The target was phosphoglycolate phosphatase.

Target sequence: MNKYKVILFDLDGTLSDPKVGITKSVQYALHKMGIFEPDIDKLEGFIGPPLQVSFTEYYNFNEANSQKAINLYRERFKEKGMFENELYLNIPLLLESLIEQGNALVVATSKPTVFSEQILKHFNIDQYFELIVGSNLDGTRASKTEIIQYILDTYTEFKLGDFIMIGDRKHDIIGSNNTGIDSIGVTYGYGSFEELKHSNPTFIVDTVEQLKDILMGSKVK

Starting nanobody, numbered sequentially along the chain: QVQLVESGGGLVQPGGSLRLSCVASGFTYDSSSYYAMGWFRQAPGKEREGLSRIVLNNPRFTSYSDSVKGRFTISRDNAKNTVYLQMNSLKPEDTAVYYCARILVNPDEERIEYYWGQGTQVTVSS

Structure prediction before any mutation:
Amino acid sequence: MNKYKVILFDLDGTLSDPKVGITKSVQYALHKMGIFEPDIDKLEGFIGPPLQVSFTEYYNFNEANSQKAINLYRERFKEKGMFENELYLNIPLLLESLIEQGNALVVATSKPTVFSEQILKHFNIDQYFELIVGSNLDGTRASKTEIIQYILDTYTEFKLGDFIMIGDRKHDIIGSNNTGIDSIGVTYGYGSFEELKHSNPTFIVDTVEQLKDILMGSKVK
Amino acid sequence: QVQLVESGGGLVQPGGSLRLSCVASGFTYDSSSYYAMGWFRQAPGKEREGLSRIVLNNPRFTSYSDSVKGRFTISRDNAKNTVYLQMNSLKPEDTAVYYCARILVNPDEERIEYYWGQGTQVTVSS
């Protein structure tokens, strides 16, 4: 039984593991701004939220310094970081199964749309998504609430119950709650079980196979 | 200057078939735009109901409402900028004004554009 007609996927930490590309590009930006952080594991908090939010939260940057850091980040990200990225196991199989079932698949990401399109094409999975919605390069439409609402406005003939958002961070779940749609938190990405649980998702799953079971309407516990 | 023209409506007996056409003109496309066509209907005293959608730049992406799934088929003719709704096994409750809509999302914009045709009447009656 196909309950959800339109399935929204986060990119980073949900479809692909961007840790090396994101954290090394943040590290590059910080070093260029005189901040030495040699341990990319300490930069994992940057995986998911908008860059401006993360620079403000973790380094207390004002708007001007956040924009400078973002520009520096993009110097490395465009050339290297975007491709220092790996698909999670069985993602292409999941996407093909959902297309064959007749689900509409959409990407909902805080990453700029232009970079998200290139990453999806790099993995040859862009063909499964009828719409890819990220942030604008100027930083507008960067919250998950805004991104999800844009997608809902595209599909006005569907009911809110026809949508589900899949993500690995609390911002995915909060954005879903703010817009009134169901959500699945995945623990295989960068958000802990407790982070996801406290955000009150509709489901929490540990694997891509468990995702498939829910979305295909099969026996999921 | 965007225009959508529906045709193919009319009177038909229960169990019969009709094929609606929607011809689109005046649209500007680019390679990264989302382009879709939808079929909708509105019966007297009811809200407009979405029936089917086809993504024109990737027609493998089609959808149907539960009320028409298995009876109606959406299809396209790229060369004519036309989409069709093949309606089989028609019932009296299918009586409505049928509308096509074009959904256009520009790649570098936040805008979502819906364009509506004027509609074509379908009447299912003995």

All structures and changes in binding were predicted by computation, and none was checked by measurement.

The first variant put histidine in place of Arg53 and lysine in place of Arg60, both in the binder's CDR2. Arg53 had formed a salt bridge with target Glu157, hydrogen-bonded to the Thr154 backbone and rested against Tyr155, while Arg60 had only grazed target Glu96, Ile99 and Gln127. Should the binder carry both swaps, the prediction ran, its affinity would fall below that of the start. No reliable pose emerged. Histidine was probably too short and too weakly charged to stand in for Arg53, though neither swap was tested alone.

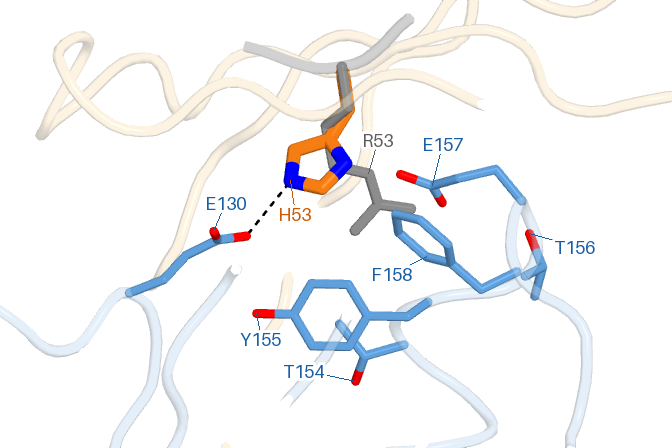
Histidine (orange) in place of Arg53 (gray), with target residues in blue, including Thr154, Tyr155 and Glu157. Only one of the repeated predictions is pictured each time, with dashes for its possible hydrogen bonds; the description keeps to bonds found in a majority of the models.

Again from the start, a variant put valine in place of Phe61 in CDR2 and leucine in place of Glu110 in CDR3. Phe61 had lain against target Ile99, Tyr128, Phe129 and Glu130, and Glu110 had hydrogen-bonded to target Asn136. The model said the pair greatly weakened the interface, so the start remained the current lead. The binder could not be placed with confidence. Loss of the broad aromatic contact, of the polar one, or of both could have been responsible.

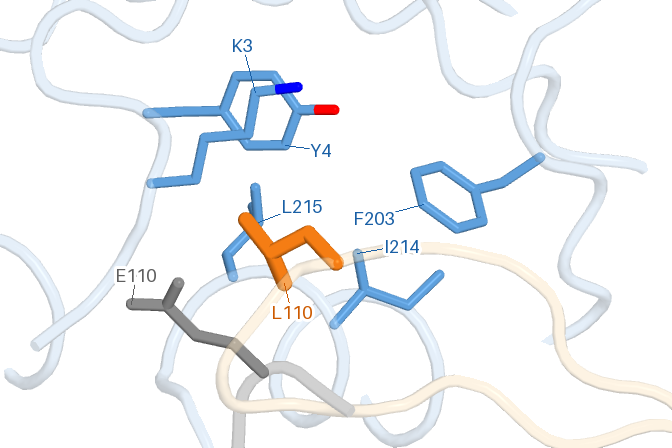
Leucine in place of Glu110, with the earlier binder laid onto the new pose and target Lys3, Tyr4, Phe203, Ile214 and Leu215 drawn.

Leucine in place of Glu110, the partner of target Asn136, was then tried alone. With this swap, the predicted association seemed to deteriorate sharply, and the current lead stood. The pose was again uncertain. Leucine was thus damaging even with Phe61 present, probably because it offered no side-chain hydrogen bond to a polar target loop.

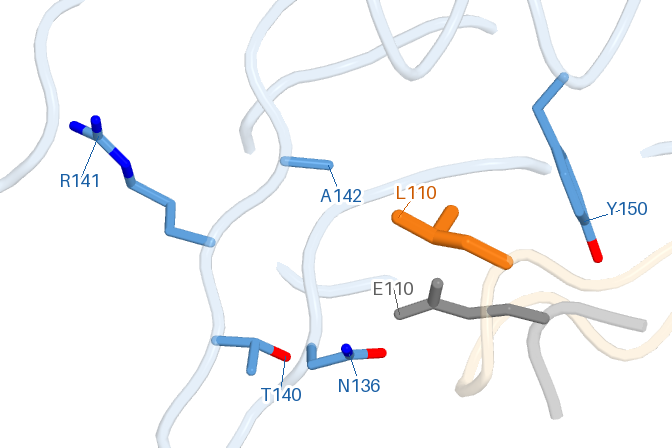
Leucine in place of Glu110, near target Asn136, Arg141 and Tyr150.

The next variant put aspartate in place of Glu110, shortening the side chain that had reached target Asn136 by one carbon. Should the binder carry this swap, its affinity was expected to rise, and the variant became the current lead. Asp110 kept the bond to Asn136 and added a salt bridge with target Arg141. Elsewhere, binder Arg60 settled against target Gln127 and hydrogen-bonded to its backbone. The shorter side chain likely held its polar end at a better distance from the target loop.

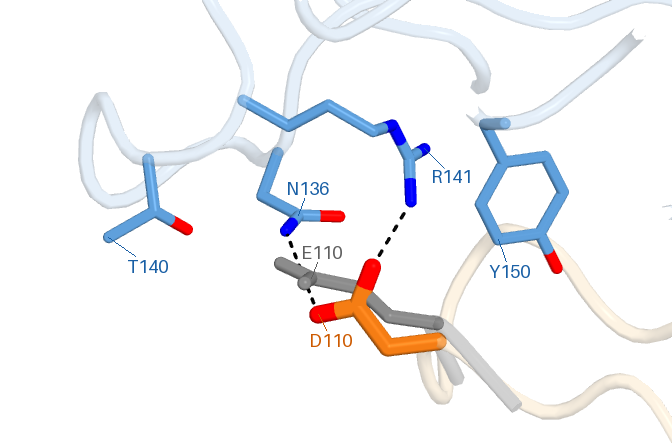
Aspartate in place of Glu110, near target Asn136, Thr140, Arg141 and Tyr150.

Two CDR3 swaps followed, arginine in place of Asp108 and isoleucine in place of Arg111. Asp108 had only brushed target Thr113, Val114 and Asn136, and Arg111 had bonded through its backbone to target Tyr150. The model said the pair strengthened the interface, and both were carried forward. Arg108 lay along Thr113 and Val114 and formed a salt bridge with Glu117 on the same target helix, while Ile111 kept the backbone bond. Binder Val105 gained contact with target Leu131, and Arg60 lost its packing against Gln127. Removing a negative charge near Glu117 may have helped, but the two swaps were not separated.

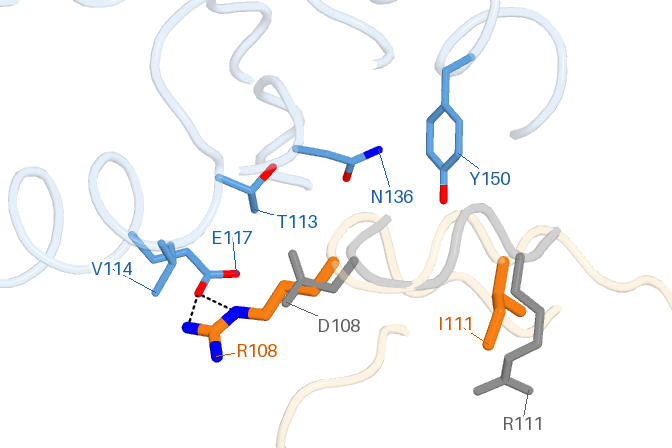
Arginine in place of Asp108 and isoleucine in place of Arg111, with target Thr113, Val114, Glu117 and Tyr150.

Another variant put serine in place of Asp110 and valine in place of Ile112. Asp110 had engaged target Asn136 and Arg141, and Ile112 had sat against Tyr150, Asp153 and Thr154 on a target helix. With these swaps, the modelled association seemed to deteriorate greatly, and neither was kept. Ser110 hydrogen-bonded to both Asn136 and Arg141, and Val112 touched the same residues as isoleucine had. Looser polar pairing or thinner hydrophobic cover may have contributed, but such similar contacts did not explain the size of the drop.

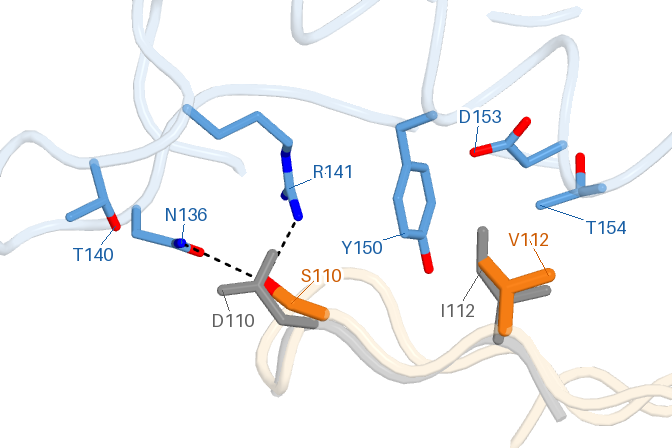
Serine in place of Asp110 and valine in place of Ile112, with target Asn136, Arg141, Tyr150, Asp153 and Thr154.

Next came tyrosine in place of Ser33 in CDR1 and aspartate in place of Leu104 in CDR3. Neither old residue had made lasting contact with the target. Should the binder carry both, its affinity was predicted to rise, and this variant became the current lead. The new residues made no lasting contact either. Binder Tyr34 gained a hydrogen bond to target Tyr155, Arg53 packed against Glu157, and Ile103 met Thr154. Meanwhile binder Phe61 drew away from target Tyr128 and Phe129, and Val105 from Leu131. The effect was presumably indirect, perhaps through loop shape, and could not be assigned to either swap.

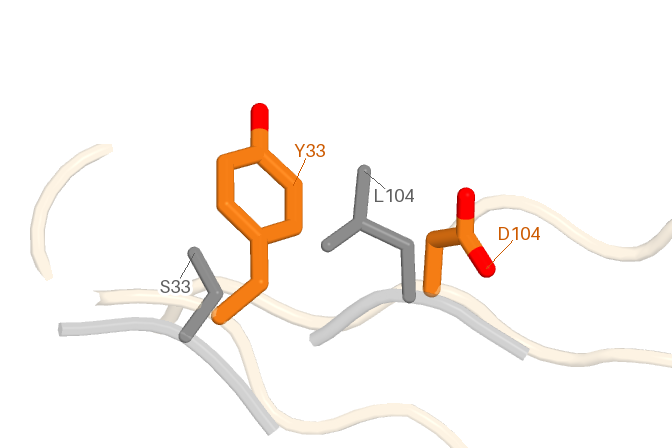
Tyrosine in place of Ser33 and aspartate in place of Leu104, with no target residue near enough to draw.

The following variant put tryptophan in place of Tyr34 in CDR1 and phenylalanine in place of Asp110. Tyr34 had hydrogen-bonded to target Glu130 and Tyr155 and leaned on Glu130 and Leu131, while Asp110 had held Asn136 and Arg141. The model said the pair severely weakened the interface, and the current lead stayed. Trp34 bonded to the Glu130 backbone and touched Leu131, Thr154 and Tyr155. Phe110 lay against target Val133, Arg141 and Tyr150, and binder Pro107 lost its backbone bond to Arg141. The new packing probably could not repay the lost polar bonds, consistent with leucine at 110, although tryptophan may have shared the blame.

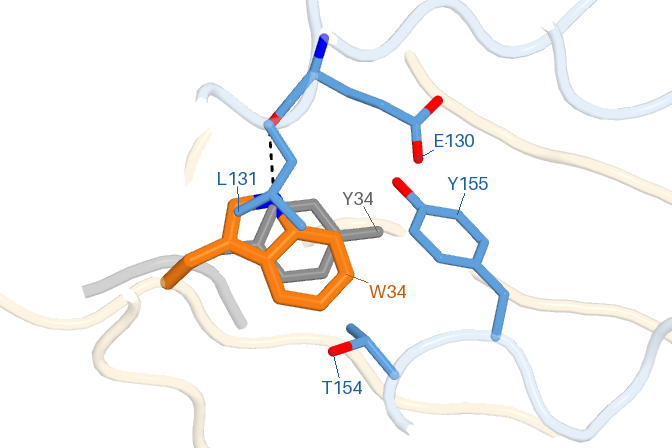
Tryptophan in place of Tyr34, among target Glu130, Leu131, Thr154 and Tyr155.

Serine in place of Arg108 changed a residue that had touched target Val114 and paired with Glu117. With this swap, the predicted association seemed to hold, and the current lead kept its arginine. Ser108 only skimmed target Thr113, Val114 and Asn136, while binder Phe61 regained target Phe129. The salt bridge to Glu117 was apparently worth little, as often happens where water competes for the charges.

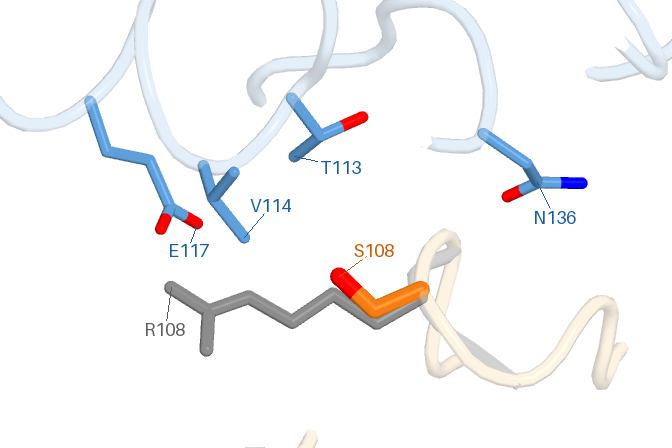
Serine in place of Arg108, near target Thr113, Val114, Glu117 and Asn136.

Phenylalanine in place of Arg53 was combined with isoleucine in place of Val105 in CDR3. Arg53 had engaged target Tyr155, Glu157 and the Thr154 backbone, and Val105 had rested on Tyr150 and Thr154. Should the binder carry these swaps, its computed affinity would fall steeply, so both were dropped. There was no trustworthy pose to inspect. Phenylalanine could supply neither arginine's charge nor its hydrogen bond, a plausible cause, but crowding by Ile105 was not excluded.

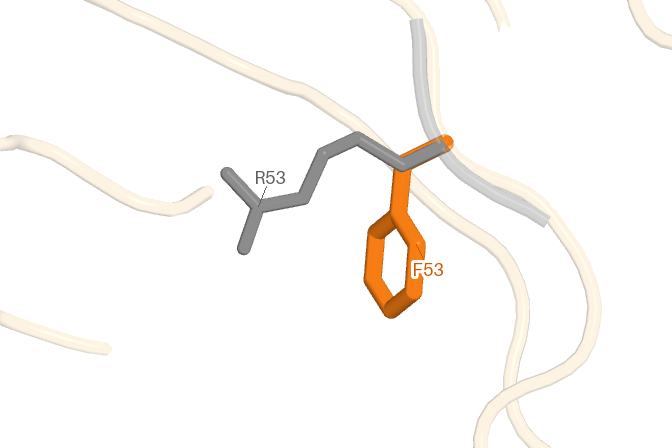
Phenylalanine in place of Arg53, with the earlier binder laid onto the new pose and no target residue near enough to draw.

Another variant put glycine in place of both Arg53 and Asp110, whose contacts had included salt bridges to target Glu157 and Arg141, respectively. The model said this greatly weakened the interface, and the current lead was unchanged. Gly53 made no consistent contact, and Gly110 only grazed target Arg141 and Tyr150. Binder Tyr34 also lost its bond to target Tyr155. Removing both polar anchors and loosening the backbone were the likely causes, in unknown proportions.

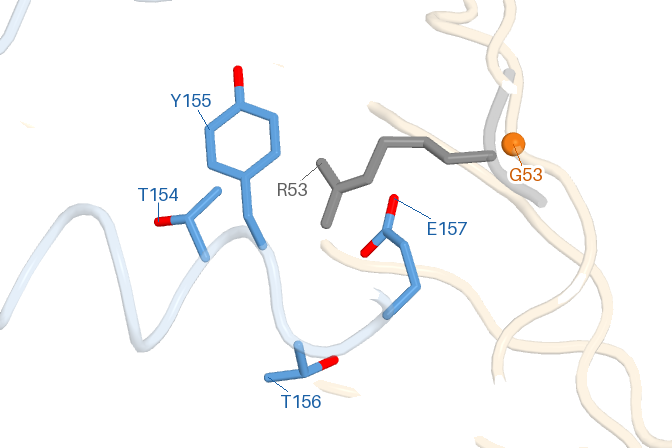
Glycine in place of Arg53, near target Thr154, Tyr155, Thr156 and Glu157.

Asparagine in place of Val55 in CDR2 came together with histidine in place of Arg108. Val55 had lain against target Glu130, and Arg108 had contacted Val114 and Glu117. With both swaps, the predicted association seemed to improve, giving a new current lead. Asn55 scarcely reached Glu130, while His108 fitted against target Thr113 and Val114 and hydrogen-bonded to Glu117. Binder Tyr34 traded its hydrogen bonds to Glu130 and Tyr155 for one to Glu117, and Phe61 regained target Tyr128. A better fit along the Glu117 helix was one possible reason, but neither swap was isolated.

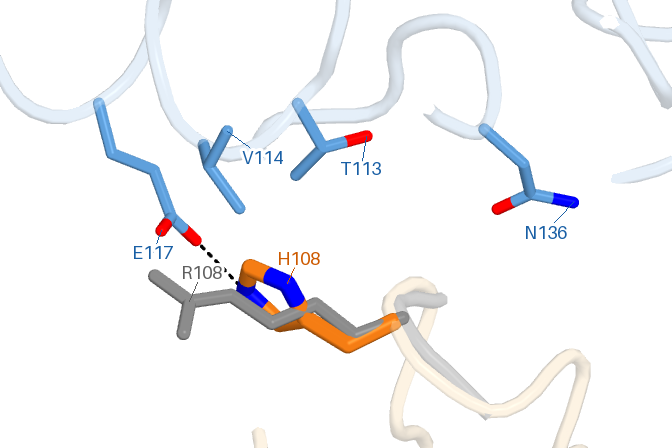
Histidine in place of Arg108, near target Thr113, Val114, Glu117 and Asn136.

The next variant put asparagine in place of both Tyr34 and Asp110. Tyr34 had bonded to target Glu117 and touched Glu130 and Leu131, and Asp110 had paired with Asn136 and Arg141. Should the binder carry both, its affinity was expected to hold about steady, so the current lead stayed. Asn34 bonded to the Glu130 backbone and touched Leu131, and Asn110 hydrogen-bonded to Arg141. This suggested that a polar group of aspartate's size could serve at 110 without a charge, unless Asn34 was masking a loss.

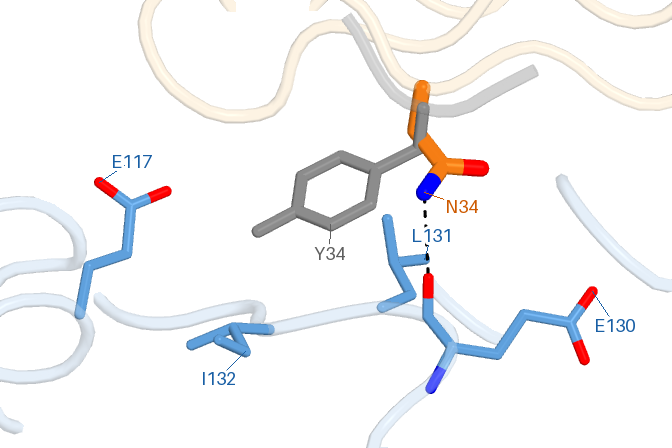
Asparagine in place of Tyr34 in the double variant, near target Glu117, Glu130, Leu131 and Ile132.

Asparagine in place of Tyr34 was also tried alone, removing the ring that had met target Glu117, Glu130 and Leu131. The model said the swap left the interface about as strong, and it was not adopted. Asn34 again found the Glu130 backbone and Leu131, while binder Asn55 settled against Glu130 and Phe61 against Phe129. These contacts may have made up for the ring. Since Asn34 brought no gain alone, it was unlikely to have hidden a large cost from Asn110.

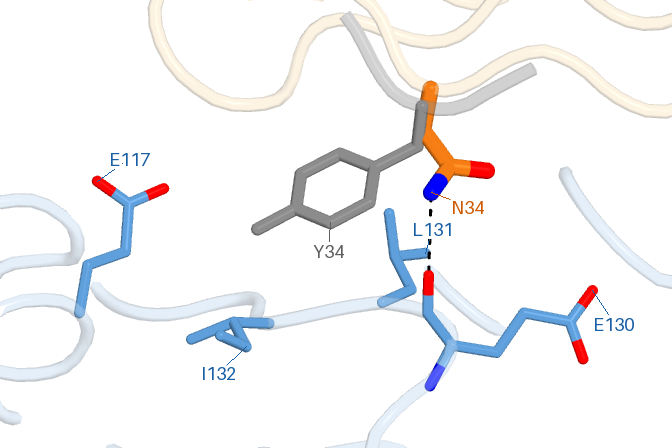
Asparagine alone in place of Tyr34, near target Glu117, Glu130, Leu131 and Ile132.

Lysine in place of His108 changed the residue that had lain on target Thr113 and Val114 and bonded to Glu117. With this swap, the computed association seemed to hold, and histidine stayed. Lys108 kept the packing and turned the hydrogen bond into a salt bridge. As the serine variant had suggested, a positive charge here appeared to add little.

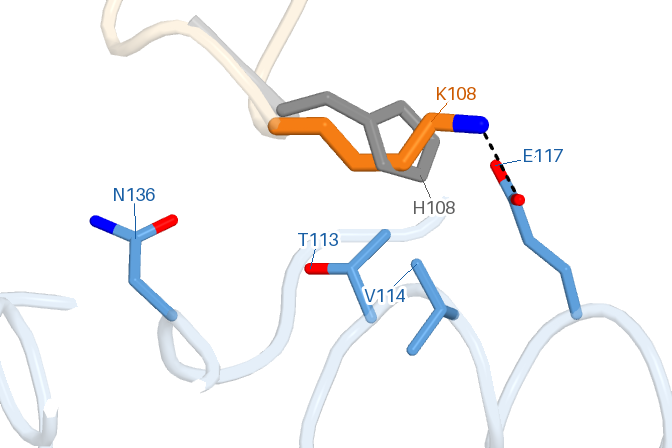
Lysine in place of His108, near target Thr113, Val114, Glu117 and Asn136.

The best design overall carried tyrosine in place of Ser33, asparagine in place of Val55, aspartate in place of Leu104, histidine in place of Asp108, aspartate in place of Glu110 and isoleucine in place of Arg111. It was predicted to bind far better than the start, with a confidently modelled interface.

Its sequence: QVQLVESGGGLVQPGGSLRLSCVASGFTYDSSYYYAMGWFRQAPGKEREGLSRINLNNPRFTSYSDSVKGRFTISRDNAKNTVYLQMNSLKPEDTAVYYCARIDVNPHEDIIEYYWGQGTQVTVSS

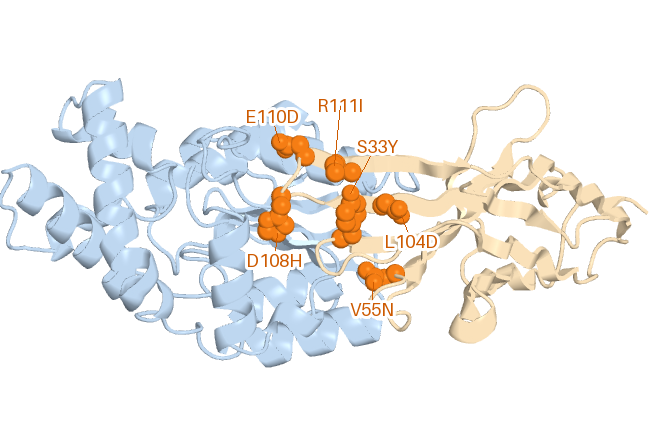
The whole final complex, with the target pale blue, the binder pale orange and the side chains that differ from the start as orange spheres.

Taken together, the predictions favored polar anchors alongside hydrophobic packing. At binder position 110, facing target Asn136 and Arg141, they favored a short polar side chain: aspartate beat glutamate, and asparagine appeared tolerable. At 53 they favored keeping arginine against target Glu157, although every replacement came with a second swap. In the best model, binder Val105, Pro107 and Ile112 covered target Tyr150 and its surroundings, Phe61 lay on Ile99 and Tyr128, Tyr114 bonded to the backbone around Thr154, and framework Asp66 paired with Lys5. None of these was varied alone. There was more freedom at 34, where tyrosine and asparagine fared alike, and at 108, where serine matched arginine and lysine matched histidine. The predictions argued most directly against leucine at 110. On the weaker evidence of paired swaps, they also disfavored phenylalanine, serine or glycine there, a smaller residue at 112, and giving up Arg53.